# Side-chain swaps in a minibinder against a cysteine hydrolase

A phenylalanine on a loop of the target, a cysteine hydrolase, offers its ring to several side chains of a 74-residue helical minibinder. Around it lie prolines, glycines, leucines and other aromatic residues, which make up a largely nonpolar site with charged groups nearby. All structures here are modeled, so every effect on binding is a prediction and not a measurement.

Target sequence: MLLSENALLVIDMQQGLFRGPTSPHSSDTVLLNIRLLIENARQAQVPVFFARHIGPDDSPFSEQSPLTQLIPELNVNAEQDIVFIKKYPSCFRDTELQLQLSLRGVKQLVIAGMKTEFCVDTTCRAAPEHGFRTVLISDAHTTMDNKYLSASEIIAHHNVTLAGPFVTLATAACWSFHSEK

Starting binder: GKAERLKELFVQRFHLMFEAMAIRNEPEYKRLERKEERLVRQIEAEDDPEEADRLLDALQETIQQVEQLIEERQ

Predicted complex (target, then binder):
Amino acid sequence: MLLSENALLVIDMQQGLFRGPTSPHSSDTVLLNIRLLIENARQAQVPVFFARHIGPDDSPFSEQSPLTQLIPELNVNAEQDIVFIKKYPSCFRDTELQLQLSLRGVKQLVIAGMKTEFCVDTTCRAAPEHGFRTVLISDAHTTMDNKYLSASEIIAHHNVTLAGPFVTLATAACWSFHSEK
Amino acid sequence: GKAERLKELFVQRFHLMFEAMAIRNEPEYKRLERKEERLVRQIEAEDDPEEADRLLDALQETIQQVEQLIEERQ
């Protein structure tokens, strides 16, 4: 389980976010990259965590809502993978993530998912403060255009901004969970 | 139909969820949120297609008011 002391964290790849009326930027490529990371993590016996963002119990974004379910293409393994719920952008806030990572001896957290400027951003900044070496997979996170910037600009900006003080960058094709330094 | 229209409105609303956090404690936002909740329950219980469409129109308008409130605070 802990040969590399890594964990993969896949953030908010949910039906209502990923499959909305507007597709996220490069959604097919990002999904392929995320699936590659998941397959490689499993082959290396690296634990895989999936974050689900939900809203209030009585809302259309409740835990039971079809919209908050993970997309089926992730092929979550209910026996081996860890799925957790969050209500804030940080995957650490009011969740069991830090405890579950620590119990498994995880030292390095590898991050992918969506949305680049919300939960990915927040979690990339939080993880090093919780004591984890942090890797962001530069081609495995995505978002949509907003009022001010295109999705591609947001993604490129975040890769540049987060790299160094918060994360190390790698591409999905070049990342290996068997790395020794 | 009813199910497809409701899904589309929920997806639209879900994409506002992070931006709405900035206004989540405002009385006007809480009033709109409660109205959304009531409309969803009414739509789910409504079997008459014409009445369901009227309720879906009201939900769409309420979501647009949430979006407008968010924009006013930016």

The starting binder meets the target through helix 1. Its R13, F14 and M17 all touch that loop phenylalanine, target F61. Earlier in the helix, F10 and V11 rest on target P60 and P21 respectively and share target L67. Further along, F18 meets target H53, F118 and C119, and M21 lies against target Y88 and P89. Each mutant is built on and compared with the current lead, the best design so far, which at first is the starting binder.

1. F14→V + F18→N replaces two rings on binder helix 1. F14 lies against target G16, L17, F61, L67 and T68, and F18 against target H53, F118 and C119. The mutant ranks worse and is set aside. The model cannot place it reliably, so its contacts are unknown. A short valine and a polar asparagine probably cover much less nonpolar surface than the rings do, but their separate effects cannot be told apart.

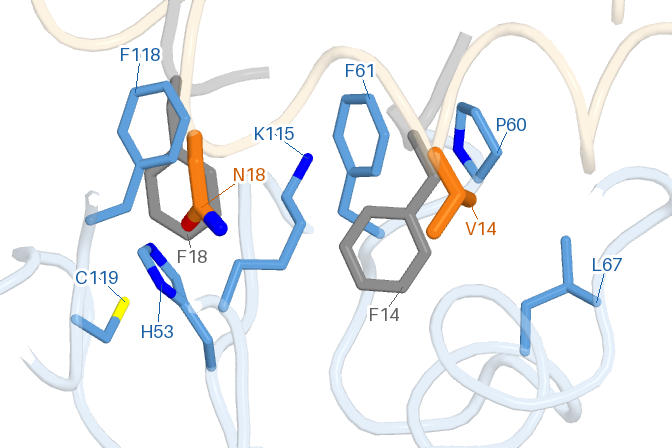
F14→V + F18→N near target H53, F61, L67 and F118, with old side chains in gray, new ones in orange and target residues in blue. Here and below, any dashes link polar atoms that lie close in one sampled model; a bond that most other predictions lack is treated as absent in the text.

2. F14→E + F18→Y puts a carboxylate where the binder touches target L17 and F61, and adds a hydroxyl to the ring facing target H53 and F118. The pair is predicted to destabilize the complex. No dependable binding pose emerges. Burying a charge among nonpolar groups is usually costly, which makes E14 a plausible cause, although the tyrosine may also contribute.

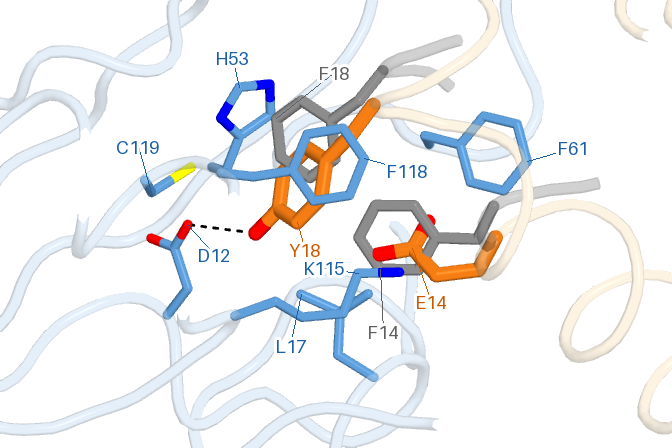
F14→E + F18→Y beside target L17, H53, F61 and F118.

3. F14→M changes only the binder ring that sits among target G16, L17, F61, L67 and T68. The swap is predicted to be harmless, but it brings no gain and the current lead stands. Methionine reaches the same target residues as phenylalanine. This suggests that position 14 can do without aromatic character if it keeps a sizable nonpolar side chain.

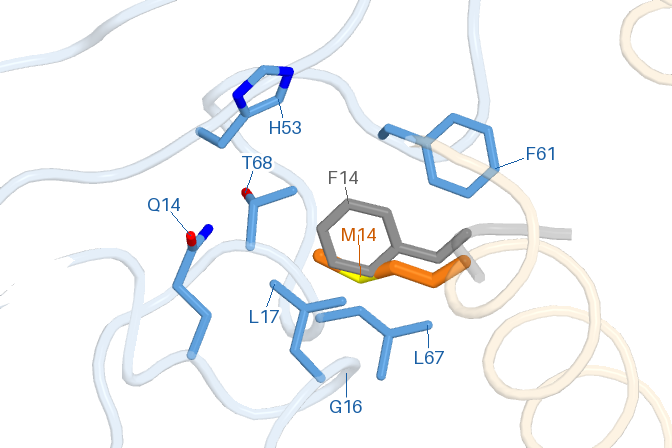
F14→M among target G16, L17, F61, L67 and T68.

4. In H15→Y + F18→L, the binder histidine being replaced hydrogen-bonds to the backbone of target G16 and touches target L17 and M144, while F18 rests on target H53, F118 and C119. This mutant is predicted to bind worse. Its placement is too uncertain for contacts to be read. Tyrosine may be too long for the histidine's space, or leucine may be a poor substitute for a flat ring against the target's aromatic residues.

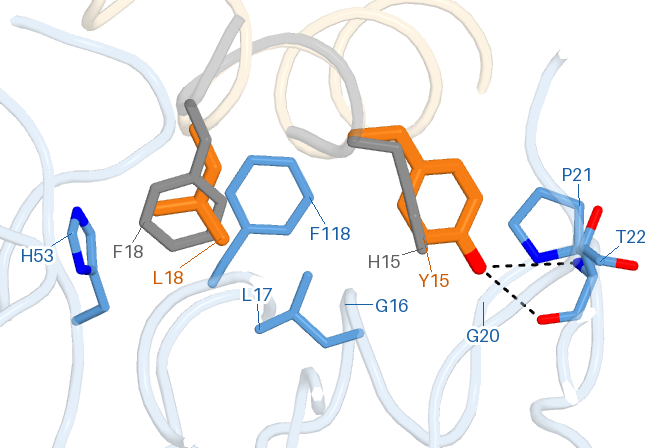
H15→Y + F18→L with target G16, L17, H53 and F118.

5. R13→K + F14→R alters neighboring binder residues that both lean on target F61, with F14 also reaching target L17 and L67. It ranks worse than the current lead, and the model settles on no clear pose. Lysine preserves the charge at position 13, whereas arginine brings a new charge into nonpolar surroundings at 14. The second swap is therefore the likelier cause, though neither is tested alone.

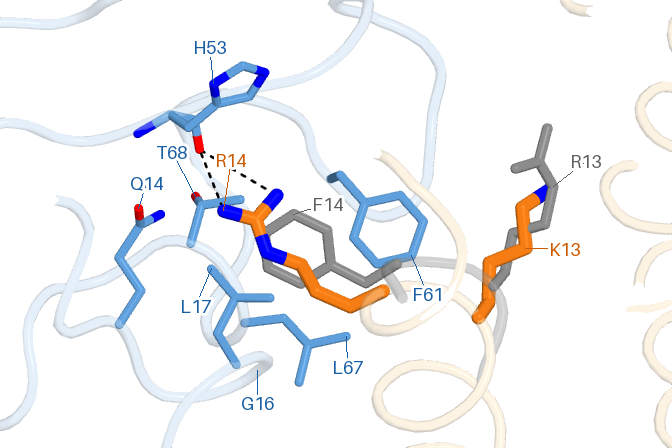
R13→K + F14→R near target L17, F61, L67 and T68.

6. F14→L + F18→S exchanges the binder ring on target L17 and F61 for a branched hydrocarbon, and the ring on target H53, F118 and C119 for a small alcohol. Together the swaps are predicted to be harmful. There is no trustworthy pose to inspect. Leucine retains much of phenylalanine's bulk and hydrophobicity while serine retains neither, so suspicion falls mainly on position 18.

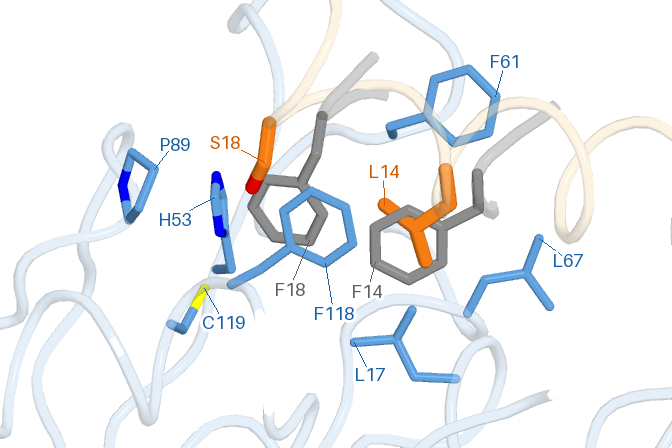
F14→L + F18→S alongside target L17, H53, F61, F118 and C119.

7. K7→L changes a lysine near the start of binder helix 1 that has no lasting contact with the target. The ranking is essentially unchanged, and the swap is not kept. L7 only grazes target P21, while binder V11 loses touch with target L67 and binder M17 with target H53. Leucine apparently buries too little surface here to make a difference.

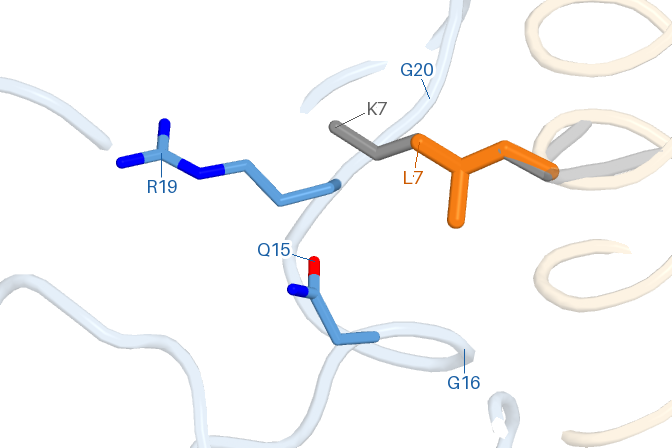
K7→L near target Q15, G16, R19 and G20, with the old binder superimposed on the new pose.

8. F14→L + M21→F combines a swap at the binder ring beside target F61 with one at the methionine on target Y88 and P89. The mutant ranks about level with the current lead, which stays. L14 holds on to target G16, L17 and F61 but no longer reaches L67 or T68, and F21 touches the same residues as methionine. Leucine thus seems tolerable at 14, which further implicates F18→S in mutant 6, although F21 could be offsetting a small loss.

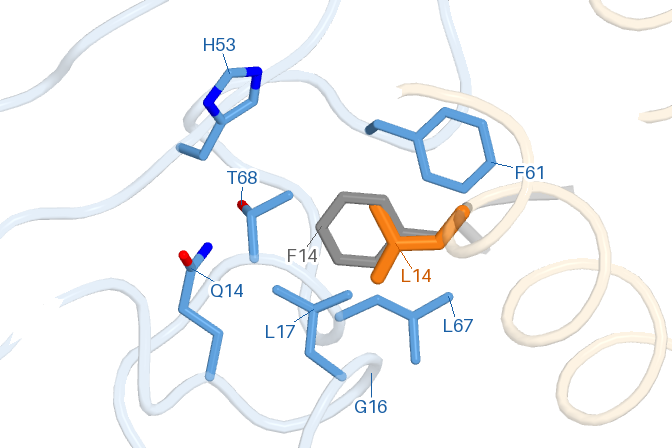
F14→L surrounded by target G16, L17, F61, L67 and T68.

9. V11→E + F14→K places charges at two nonpolar binder positions, V11 on target P21 and L67, and F14 on the patch around target L17 and F61. The prediction is a large destabilization of the complex. No reliable pose is found. Both new side chains would probably have to shed water against a surface that offers little to compensate their charges.

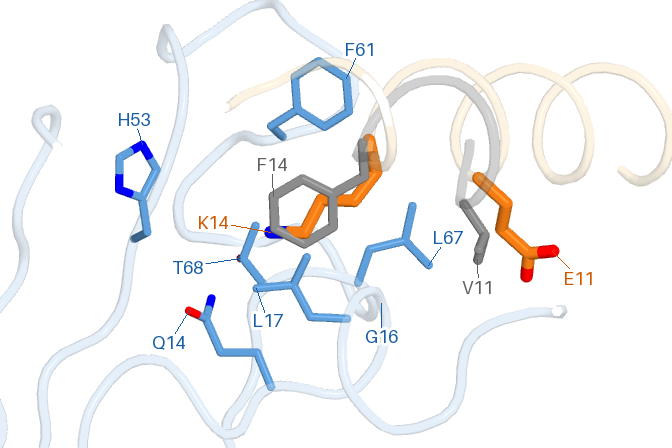
V11→E + F14→K with target G16, L17, F61 and L67.

10. F14→V + F18→Q shortens the binder side chain facing target L17 and F61 and puts an amide in place of the ring facing target H53 and F118. It ranks worse, with no well-defined placement on the target. Glutamine is longer than the asparagine of mutant 1, yet the outcome is similar. Extra reach at 18 apparently cannot make up for the nonpolar packing removed by the pair.

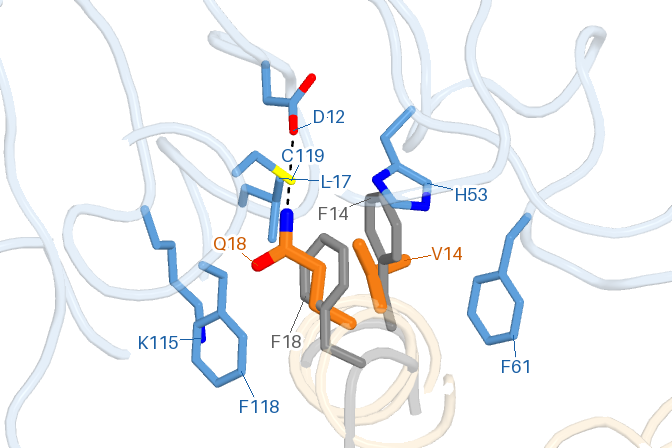
F14→V + F18→Q near target L17, H53, F61, F118 and C119.

11. K7→Y + E37→N involves two binder helices. K7 on helix 1 has no steady partner, and E37 on helix 2 just brushes target D58. The mutant ranks better and becomes the current lead. Y7 hydrogen-bonds to the backbone of target R19 and lies on target L67, which binder V11 no longer touches. N37 lightly meets target D58, S59 and P60. Tyrosine offers a hydrogen bond that the leucine of mutant 7 cannot, and asparagine removes a negative charge near an aspartate, so either swap or both may account for the gain.

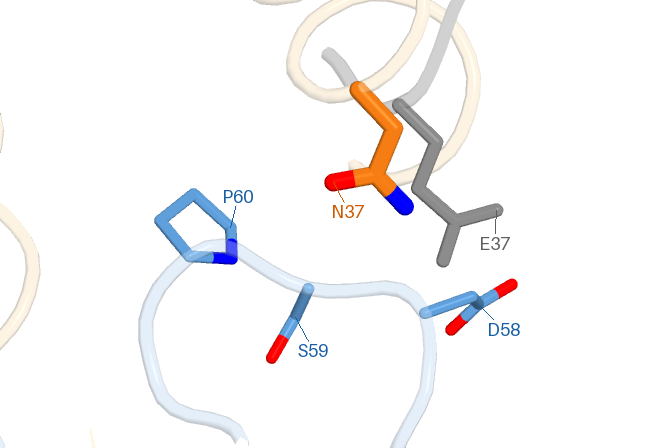
E37→N beside target D58, S59 and P60.

12. E8→S + H15→V shrinks two residues of binder helix 1. In the current lead, E8 rests on target P21, while H15 touches target L17 and M144 and hydrogen-bonds to target K115 and the G16 backbone. The pair is predicted to be harmless but is not carried forward. S8 barely reaches P21, and V15 only skims L17 and K115. Elsewhere, binder R24 gains packing and a hydrogen bond with target Y88, and binder F14 loses target L67. Either the histidine's bonds are worth little, or other changes balance their loss.

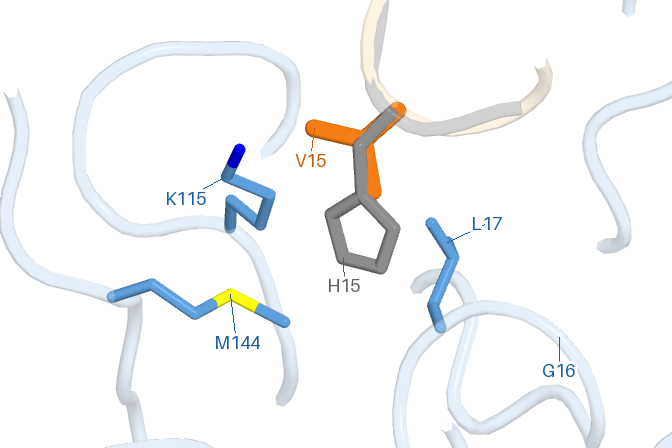
H15→V with target G16, L17, K115 and M144.

13. E19→A trims a glutamate on binder helix 1 that lies against target F118. This single swap is predicted to stabilize the complex and joins Y7 and N37 in the current lead. A19 hardly touches F118, binder F14 loses target L67, and binder H15 loses its bond to the backbone of target G16. These contacts do not explain the gain. Possibly it helps to remove a charge from beside a nonpolar ring, or alanine steadies the helix.

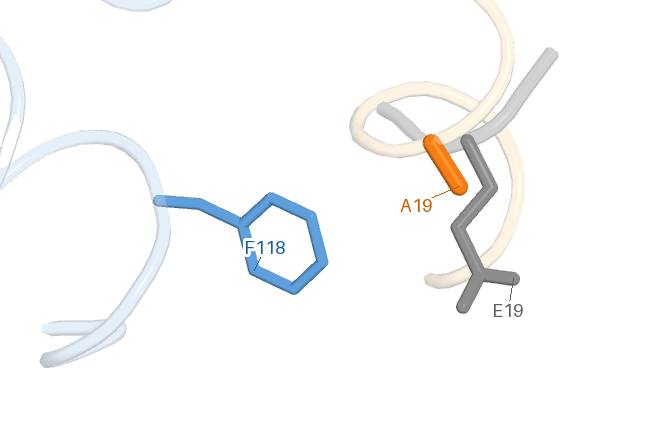
E19→A next to target F118.

14. R13→M + M17→E acts on the binder residues flanking target F61. Both touch that ring, and M17 now also touches target G55. The mutant is predicted to bind worse and is dropped. M13 lies on target P60 and F61, while E17 keeps F61 but loses G55. A carboxylate against the aromatic ring probably costs more than M13 returns, although loss of the arginine may matter too.

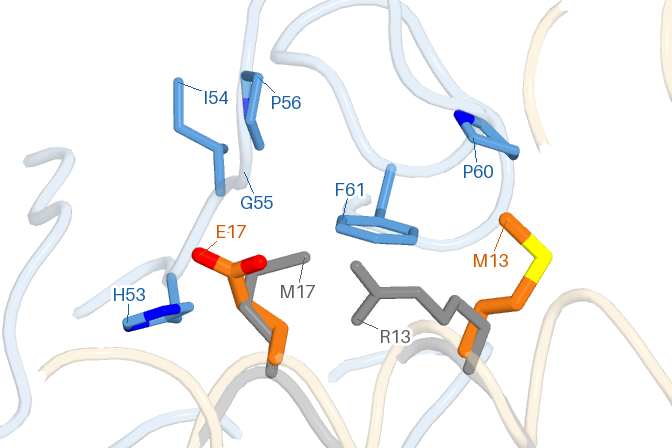
R13→M + M17→E near target H53, G55, P60 and F61.

15. V11→I + H15→N enlarges the binder valine now resting on target G20 and P21, and shortens the histidine that touches target L17, K115 and M144 and hydrogen-bonds to K115. The result ranks far worse. I11 adds contact with target G16, and N15 keeps the bond to K115 but none of the packing. Since mutant 12 tolerates a small residue at 15, lost packing is an incomplete explanation. Isoleucine may crowd the target's glycine-rich stretch, or asparagine may suit the nonpolar neighbors less well than valine does.

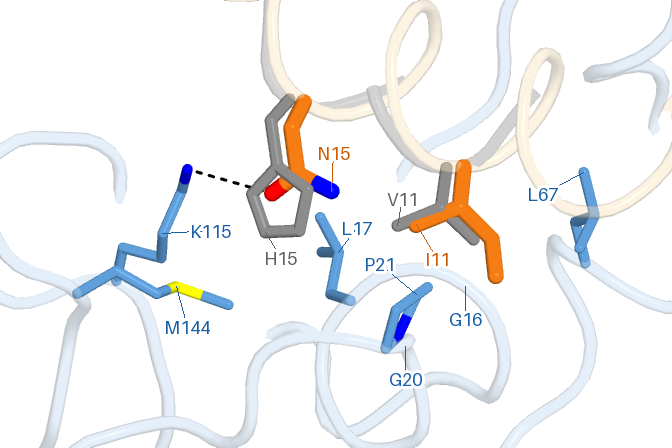
V11→I + H15→N among target G16, L17, G20, P21, K115 and M144.

16. E33→F puts a ring on binder helix 2, where the glutamate makes only glancing contact with target P56. The swap is predicted to be very harmful. Yet F33 settles against target P56 and S59, and binder F14 regains target L67, so the contacts do not account for the loss. The bulky ring may disturb how the helices sit against this loop. Added contact does not guarantee a better design.

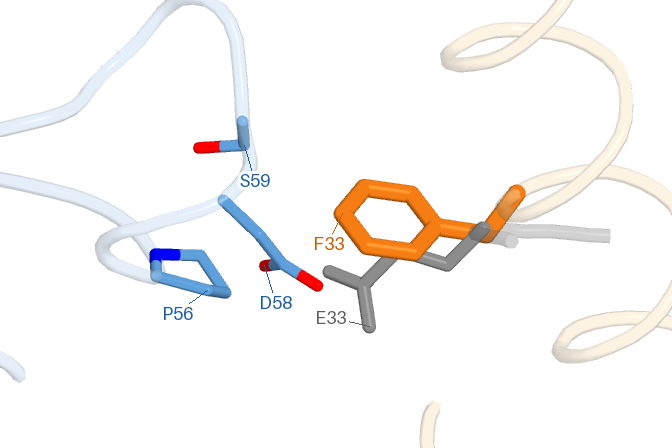
E33→F beside target P56, D58 and S59.

17. E8→A + F10→V reduces two side chains on binder helix 1, the glutamate on target P21 and the phenylalanine on target P60 and L67. Predicted to bind better, this mutant takes over as the current lead. A8 scarcely touches P21, but binder Y7 now rests on that proline, and V10 reaches target F61 as well as P60 and L67. A smaller residue at 10 may let the helix sit more snugly, and removing the charge at 8 may also help.

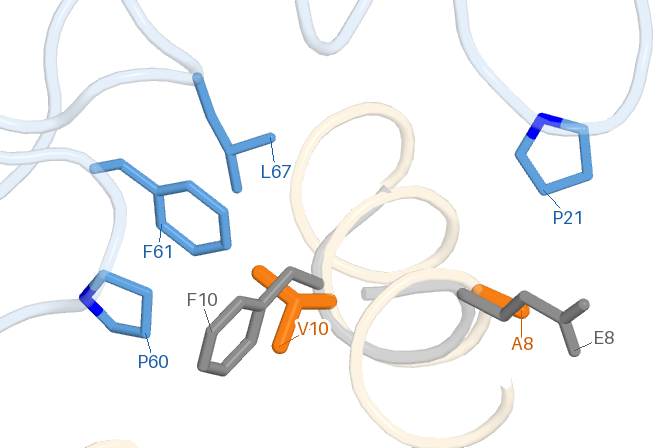
E8→A + F10→V with target P21, P60, F61 and L67.

18. A8→I + V10→L enlarges the same binder positions, where alanine grazes target P21 and valine touches target P60, F61 and L67. The pair is predicted to be helpful and is kept. I8 lies against P21, which binder Y7 gives up, and L10 has the same partners as valine. Binder H15 gains a hydrogen bond to the backbone of target L17. Isoleucine plausibly covers the proline better, while leucine suits a helix better than valine does, but the credit cannot be divided.

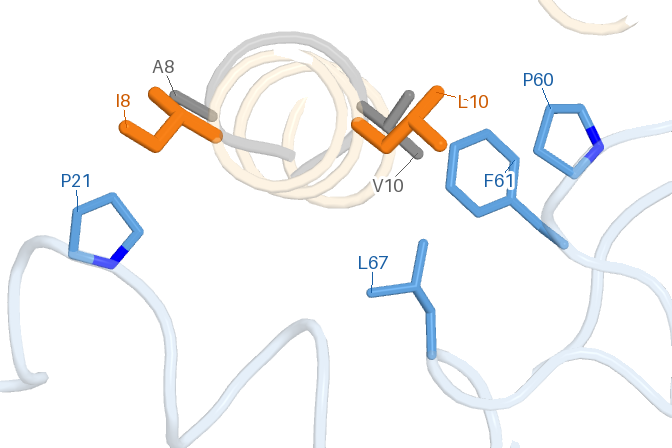
A8→I + V10→L against target P21, P60, F61 and L67.

Mutant 18 is the best design overall. It carries K7→Y + E8→I + F10→L + E19→A + E37→N, ranks far better than the starting binder, and has a confidently modeled interface.

Final binder: GKAERLYILLVQRFHLMFAAMAIRNEPEYKRLERKENRLVRQIEAEDDPEEADRLLDALQETIQQVEQLIEERQ

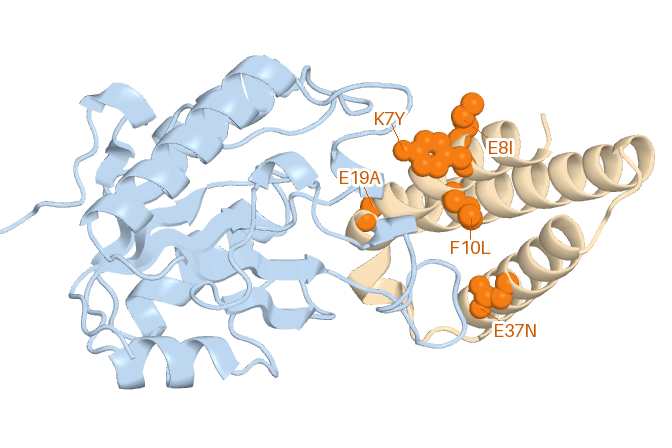
The whole final complex, with the target in pale blue, the binder in pale orange and side chains that differ from the start as orange spheres.

For this target, the predictions favor a helix with a mostly nonpolar face laid across target F61. Binder position 14 calls for a sizable hydrophobic residue: phenylalanine or methionine serves, and leucine probably does. Position 18, against target L17, H53, F118 and C119, is best left as phenylalanine, though its replacements are all tested alongside other swaps. The best design covers F61 further with L10, R13 and M17, and meets target P21 with I8 and the compact V11.

Around this core, the favored design uses side chains that hydrogen-bond to the target's backbone: Y7 to R19, H15 to L17 and N37 to D58. H15 also bonds to target K115, although valine appears tolerable in its place. Alanine is preferred to glutamate at 19, beside target F118. Binder M21 and R24 on target Y88, and binder V40 on target P60, complete the interface, with R24 lying near the like charge of target R93.

The predictions argue against a bulky ring at binder position 33 and, on the evidence of paired swaps, against charges at 11, 14 or 17, small or polar residues at 18, and isoleucine at 11 combined with asparagine at 15.